# Refining a nanobody against a Bacillota phage protein

The target, a phage protein from Bacillota (possibly a single domain of it): MNFKNLVNEVKKQTSKDYEVCSDIINAYEKYCEEEIKRPFKEDIDTNMIDWISSSTNYDAQTVNVVLVSLVSIVREGLKNKIPFMK

The starting binder, a 120-residue nanobody: QVQLQESGGGSVQAGGSLRLSCVASGSIFGILLIDWYRQAPGKQRELVAGILNAGDTRYGDFVKGRFTISRDNAKNTVYLQMDSLKPEDTAVYYCAAIKILRFFGLDEYWGHGTQVTVSS

The two are predicted to dock like this:
């Protein structure tokens, strides 16, 4: 999966503009790499939402909706590669 | 890219123990999980144990508490402690990793395997 396809899938699931989805996904990558030093975090908590909202200037509700879609897409990809992952 | 190297396999009598090691090297940032799989001749590869980057662990049903997966992040190494070994545990054991790439692509990496043989 490439970035454009990922953003379009998130856009489809959330009905948010491409740029909104793209900005939040990029901020999520920065947060994971720089703030928590983890490549991926399934648990969407208030620290993550607040950091991304401040970084992108999108409201917390919009950030949450995009992140839920993003994490769901990545988790489904993991299920496809790991037979026992639920 | 990522290289995975298994070690610690060998022959042991039933009831014995072995500890397998999986060392990850190369471009290892982005590894979400490392699993151990096994494959006996004529059988399908099956999950033995797995450990997520966050520390959560999982086990195949046949393990029934006999094996323990753990991690030493300083050495980029995942261990499989195998106790109370049975002849049916005889197989080649493989280490596998799932890596998330920039833009959330997923890649899968496999080691070459290490033989475990359990005599009755």
């Amino acid at each position: 999966m490439n970035f454009k396809n990922l953003v379009n899938e998130v856009k489809k699931q959330t009905s948010k503009d491409y740029e909104v989805c793209s900005d939040i996904i990029n901020a999520y990558e920065k947060y994971c790499e720089e703030e928590i030093k983890r490549p991926f975090k399934e648990d969407i908590d208030t620290n993550m939402i607040d950091w991304i909202s401040s970084s992108t200037n999108y409201d917390a509700q919009t950030v949450n909706v995009v992140l839920v879609s993003l994490v769901s897409i990545v988790r489904e990809g993991l299920k496809n590669k790991i037979p026992f992952m639920k | 890219q990522v290289q995975l190297q298994e070690s610690g396999g060998g022959s042991v009598q039933a009831g014995g123990s072995l500890r397998l090691s999986c060392v990850a090297s190369g471009s290892i940032f982005g590894i979400l999980l490392i699993d151990w799989y096994r494959q006996a001749p004529g059988k399908q590869r099956e999950l033995v144990a797995g450990i997520l980057n966050a520390g959560d662990t999982r086990y195949g049903d046949f393990v029934k508490g006999r094996f323990t997966i753990s991690r030493d992040n300083a050495k980029n190494t995942v261990y499989l402690q195998m106790d109370s070994l049975k002849p049916e545990d005889t197989a080649v054991y493989y280490c596998a990793a799932i890596k998330i790439l920039r833009f959330f692509g997923l890649d899968e990496y496999w080691g070459h395997g290490t033989q475990v043989t359990v005599s009755s």

The site combines helices and loops. The nanobody's CDR3 meets a largely hydrophobic helical surface including target Leu6, Tyr28, Val74 and Leu78, bordered by Glu29 and Lys81. CDR1 and the framework reach the target loops around Pro39 and Ile82. Numbering is sequential along each chain, without an antibody scheme.

All structures and binding effects described here are computed predictions, not measurements. Each trial makes substitutions in the baseline, the best nanobody so far, and is compared with it.

## Trial 1: Positions 29 and 104

Phenylalanine 29 to lysine is paired with phenylalanine 104 to tryptophan. In CDR1, Phe29 rests on target Glu33 and Arg38; in CDR3, Phe104 nestles among target Leu6, Ile25, Tyr28, Glu29, Leu70 and Val74. The variant ranks worse and is dropped. The model cannot place it reliably. Lysine may be repelled by Arg38, or tryptophan may overfill the pocket.

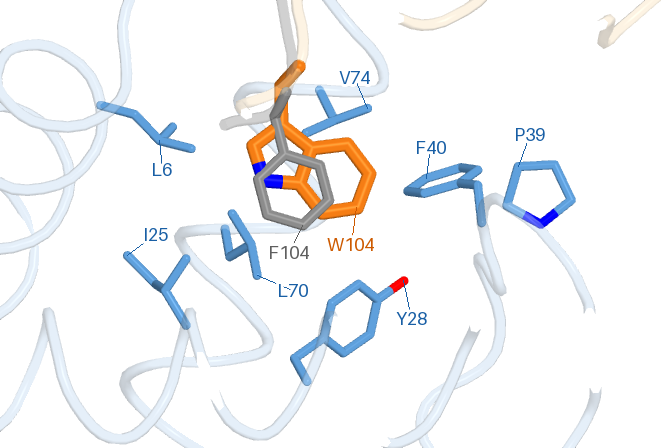
Phenylalanine 104 to tryptophan near target Leu6, Tyr28 and Val74, with the old side chain gray, the new one orange and target residues blue. Throughout, dashed lines are the polar contacts of just the one model drawn; the discussion ignores those that don't recur across predictions.

## Trial 2: Positions 29 and 106

Phenylalanine 29 to methionine accompanies leucine 106 to aspartate, which replaces a CDR3 contact with target Gly77, Leu78 and Lys81. By the score, the pair is inferior. Its placement is uncertain; losing the ring or putting charge against Leu78 could be responsible.

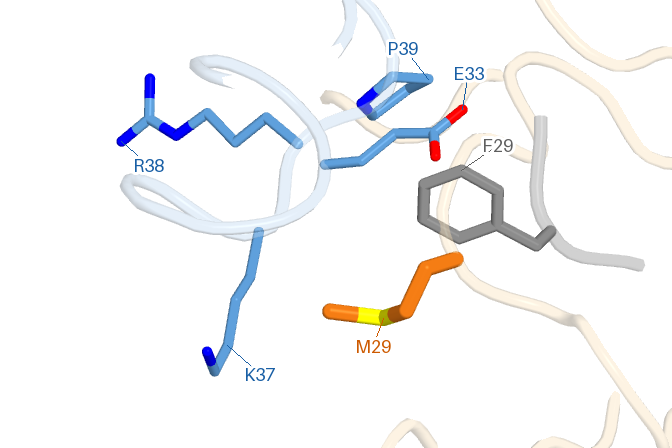
Phenylalanine 29 to methionine near target Glu33, Arg38 and Pro39.

## Trial 3: Position 58

Arginine 58 to serine shortens a CDR2 residue with no stable target contact. The ranking is essentially unchanged, so the baseline stays. Serine lies against target Phe84, apparently without benefit.

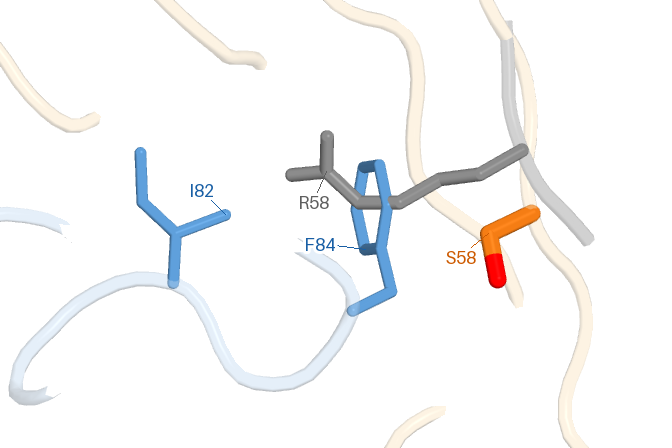
Arginine 58 to serine near target Ile82 and Phe84.

## Trial 4: Position 106

Leucine 106 to asparagine puts an amide where leucine meets target Gly77, Leu78 and Lys81. This variant is less likely to bind, by the model. No dependable complex emerges, suggesting that this patch prefers a nonpolar partner.

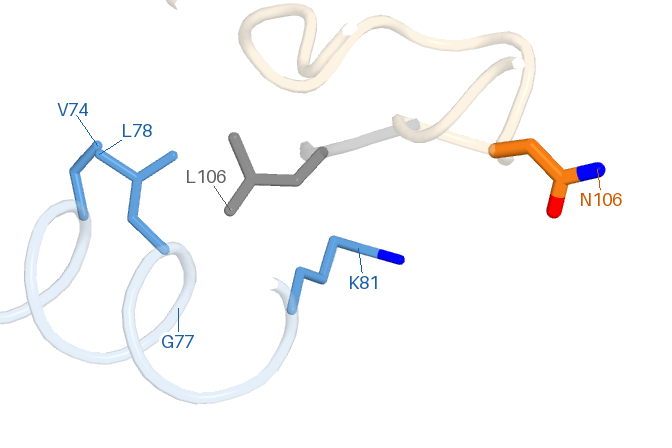
Leucine 106 to asparagine, overlaid on the earlier design's pose, near target Leu78 and Lys81.

## Trial 5: Position 103

Phenylalanine 103 to valine alters a CDR3 residue that touches target Phe3 and hydrogen-bonds through its backbone to target Glu29. It ranks worse. The binding arrangement becomes uncertain, perhaps because valine branches close to the backbone and restricts the loop's shape.

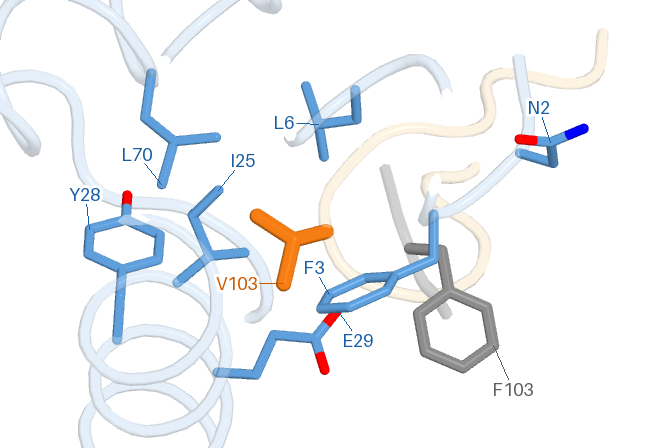
Phenylalanine 103 to valine, overlaid on the earlier design's pose, near target Phe3 and Glu29.

## Trial 6: Positions 54 and 58

Alanine 54 to aspartate joins arginine 58 to glycine in CDR2. Ala54 grazes target Arg38, while Arg58 has no lasting partner. The score is about level, and neither is kept. Gly58 brushes target Phe84 and framework Leu47 gains target Pro83, but Asp54 sits near the like-charged target Glu42. These effects may cancel.

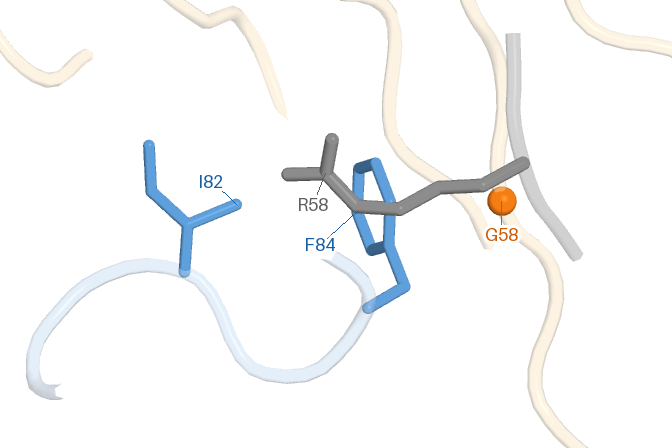
Arginine 58 to glycine near target Ile82 and Phe84.

## Trial 7: Position 103

Phenylalanine 103 to isoleucine exchanges the ring against target Phe3 for an aliphatic group. The model finds binding less likely. It offers no trustworthy placement, and isoleucine's valine-like branching may again hinder the backbone's approach to target Glu29.

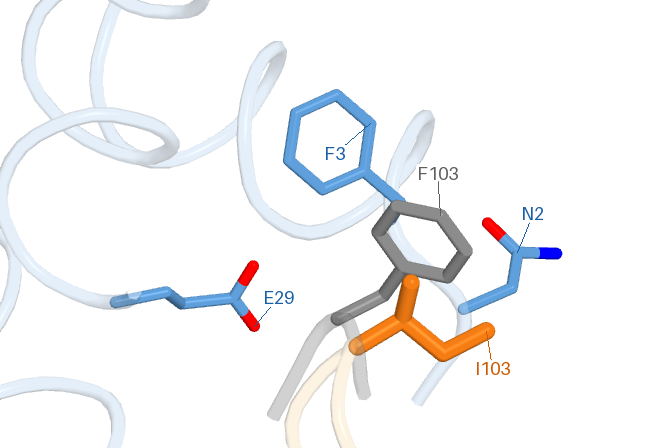
Phenylalanine 103 to isoleucine near target Asn2, Phe3 and Glu29.

## Trial 8: Position 53

Asparagine 53 to tyrosine enlarges a CDR2 residue that skims target Pro39. It ranks about the same and is not adopted. Tyrosine only brushes target Phe40 and Met85, probably burying too little surface to matter.

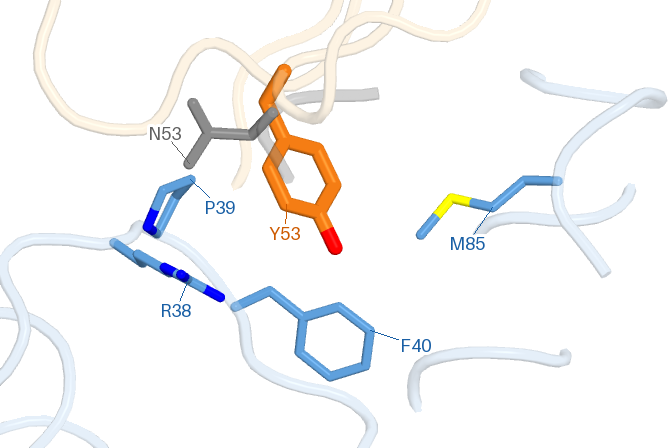
Asparagine 53 to tyrosine near target Pro39, Phe40 and Met85.

## Trial 9: Position 98

Isoleucine 98 to glutamate introduces charge where CDR3 leans on target Lys81 and Ile82. The result is inferior by the score, with no reliable complex. Any attraction to Lys81 probably fails to repay the loss of hydrophobic contact with Ile82.

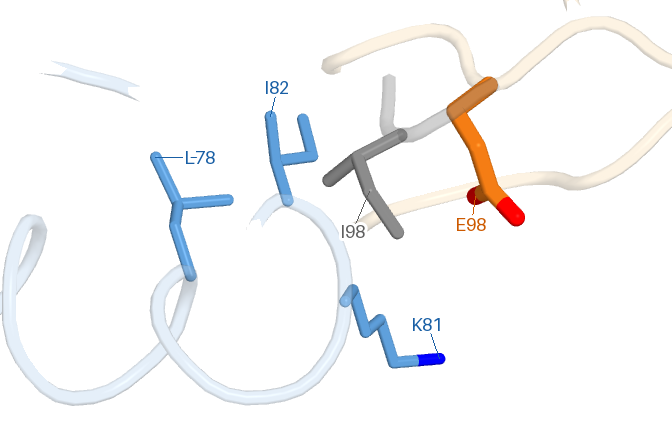
Isoleucine 98 to glutamate near target Leu78, Lys81 and Ile82.

## Trial 10: Positions 29 and 100

Phenylalanine 29 to tyrosine adds a hydroxyl by target Glu33 and Arg38, while isoleucine 100 to tryptophan enlarges a CDR3 contact with target Pro39. Together they rank worse. The model settles on no convincing arrangement; crowding at either position is plausible.

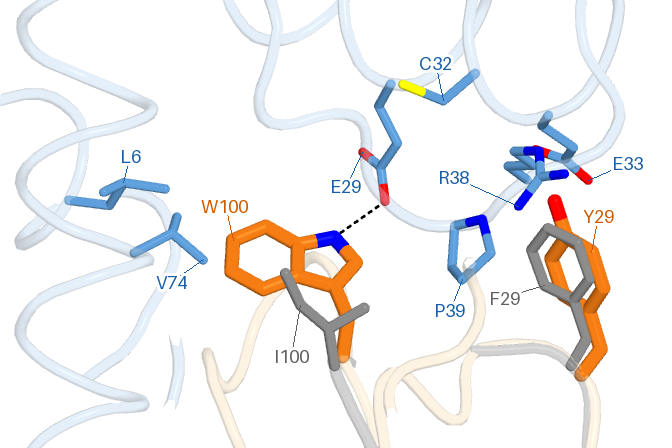
Phenylalanine 29 to tyrosine and isoleucine 100 to tryptophan near target Glu33, Arg38 and Pro39.

## Trial 11: Positions 58 and 98

Arginine 58 to glycine returns, now with isoleucine 98 to leucine. Arg58 lacks a steady partner, and Ile98 touches target Lys81 and Ile82. The pair is superior by the score and enters the baseline.

Leu98 keeps both contacts, and Gly58 grazes target Phe84. Binder Leu47 gains target Pro83, Leu52 gains target Ile82, and Glu108 forms a salt bridge with target Lys81. CDR1 loses the contacts of Phe29 with target Glu33 and Leu32 with target Pro39. The nanobody may sit better against the target's terminal loop, though neither substitution can be credited alone.

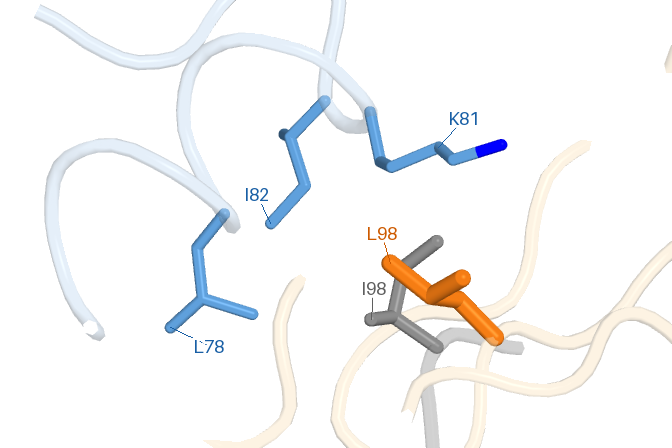
Isoleucine 98 to leucine near target Leu78, Lys81 and Ile82.

## Trial 12: Position 103

Phenylalanine 103 to glycine removes the side chain touching target Phe3. The variant ranks far better and becomes the baseline. The backbone hydrogen bond to target Glu29 survives, binder Arg102 forms a salt bridge with target Glu33, and both lost CDR1 contacts return. Glycine probably lets CDR3 adopt a shape that larger residues obstruct.

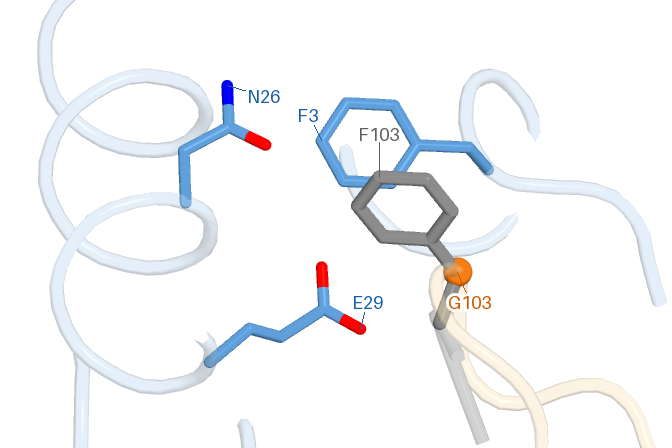
Phenylalanine 103 to glycine near target Phe3, Asn26 and Glu29.

## Trial 13: Positions 98 and 104

Leucine 98 to tyrosine, beside target Lys81 and Ile82, comes with phenylalanine 104 to leucine in the helical pocket. By the model, this design is far less likely to bind. Its position is unresolved: tyrosine may be too bulky, leucine may underfill the pocket, or both.

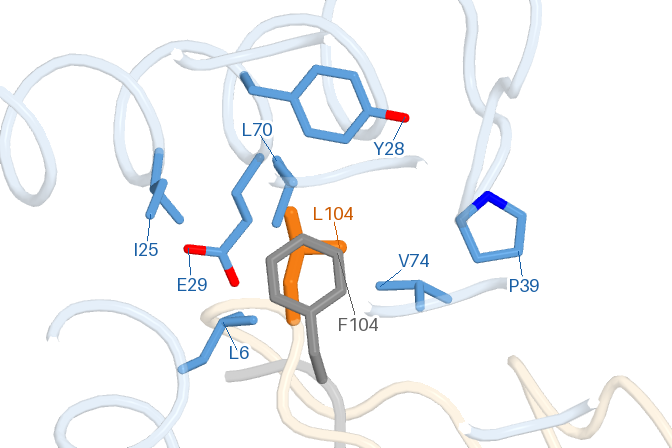
Phenylalanine 104 to leucine near target Leu6, Tyr28 and Val74.

## Trial 14: Position 58

Glycine 58 to serine adds a small side chain where the binder grazes target Phe84. It ranks worse, so glycine stays. Serine rests on Phe84, but binder Leu47 loses target Pro83 and Phe104 loses target Ile25. Serine matched arginine earlier, yet seems to shift the fit that glycine permits here.

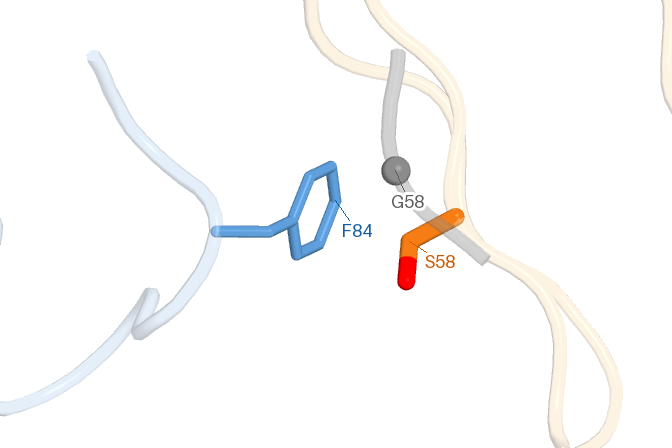
Glycine 58 to serine near target Phe84.

## Trial 15: Position 103

Glycine 103 to tyrosine restores a ring at the residue whose backbone bonds to target Glu29. By the score, it is far inferior. Tyrosine keeps that bond, touches target Phe3 and hydrogen-bonds to target Asn26. However, binder Arg102 loses its salt bridge and Phe104 loses target Ile25, suggesting that local gains come at the expense of the whole loop's fit.

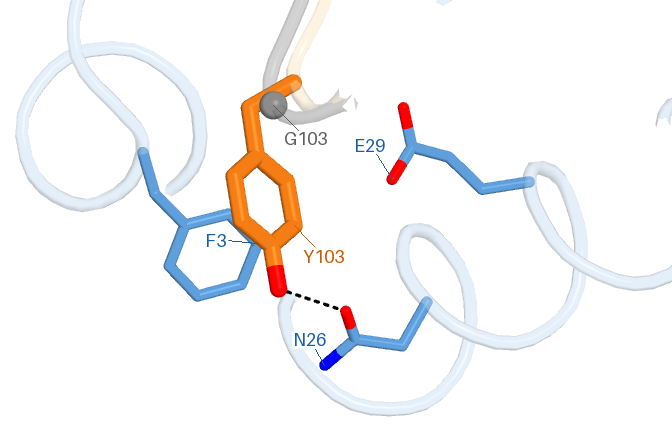
Glycine 103 to tyrosine near target Phe3, Asn26 and Glu29.

## Trial 16: Position 101

Leucine 101 to tyrosine changes a CDR3 residue in marginal contact with target Glu29. The variant ranks worse. Tyrosine's contact is equally marginal, so the contacts do not explain the decline.

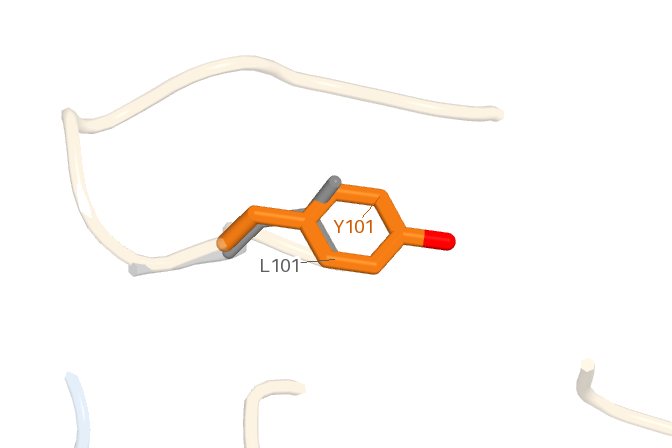
Leucine 101 to tyrosine, with no target residue close enough to draw.

## Trial 17: Position 33

Leucine 33 to asparagine makes a CDR1 residue against target Ile82 and Phe84 polar. Binding is more likely, by the model, and the substitution is kept.

Asn33 retains Ile82, while binder Leu32, Asp35 and Leu47 gain target Ile82, Pro83 and Phe84, respectively. Binder Leu52 loses Ile82 and Phe84, and the Glu108 salt bridge disappears. The slightly smaller residue may let the target loop settle differently against its neighbours.

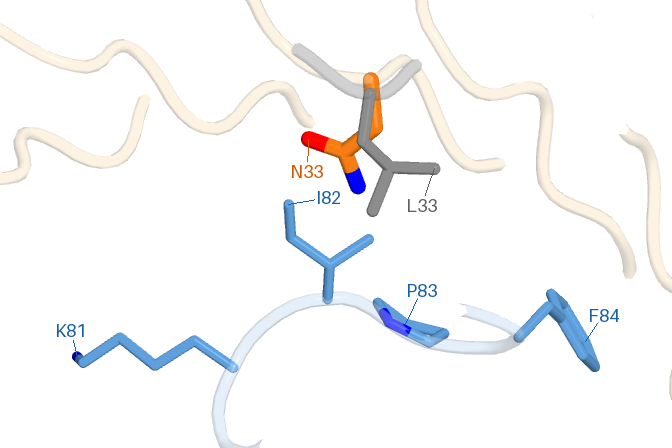
Leucine 33 to asparagine near target Ile82, Pro83 and Phe84.

## Trial 18: Positions 32 and 105

Leucine 32 to valine trims a CDR1 contact with target Pro39, Leu78 and Ile82, while glycine 105 to glutamate extends a CDR3 residue that skims target Met1. The score hardly moves, and the baseline stands.

Val32 only grazes Pro39 and Leu78, and Glu105 meets target Asn2. Binder Leu52 and Ile100 gain contacts, while Asp35, Leu47 and Phe104 lose some. The exchanges appear to balance.

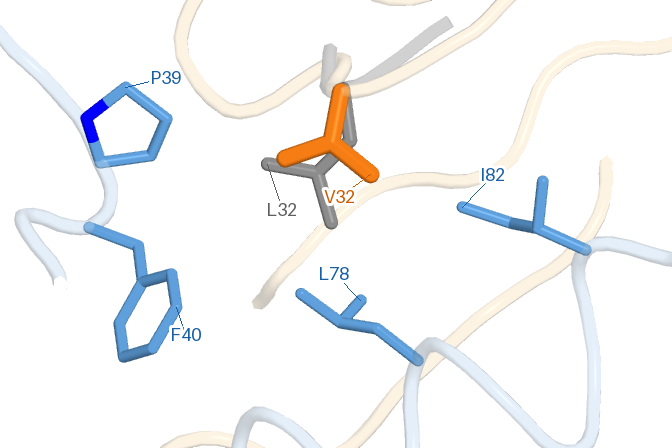
Leucine 32 to valine near target Pro39, Leu78 and Ile82.

## The resulting design

The best design comes from trial 17 and carries Asn33, Gly58, Leu98 and Gly103. It ranks far better than the start, and its interface is predicted with confidence.

Its sequence: QVQLQESGGGSVQAGGSLRLSCVASGSIFGILNIDWYRQAPGKQRELVAGILNAGDTGYGDFVKGRFTISRDNAKNTVYLQMDSLKPEDTAVYYCAALKILRGFGLDEYWGHGTQVTVSS

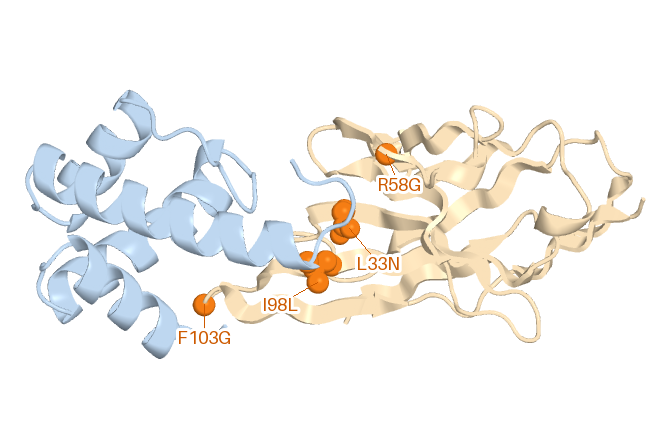
The final complex, with the target pale blue, the binder pale orange and side chains differing from the start as orange spheres.

## What the target wants

The predictions favor a hydrophobic core in CDR3: Phe104 in the helical pocket, Leu106 against target Leu78 and Lys81, and Leu98 against target Ile82. Flexible Gly103 bonds through its backbone to target Glu29, while positively charged Arg102 pairs with target Glu33.

Around this core, binder Phe29 and Leu32 cover the loop containing target Pro39. Binder Asn33, Asp35, Leu47 and Leu52 line the stretch from target Ile82 to Met85, where the predictions favor compact residues at 33 and 58.

They disfavor branched or aromatic residues at binder position 103, polar ones at 106, glutamate at 98 and tyrosine at 101. Replacing Phe29 or Phe104 also looks risky, although both were changed only alongside other substitutions.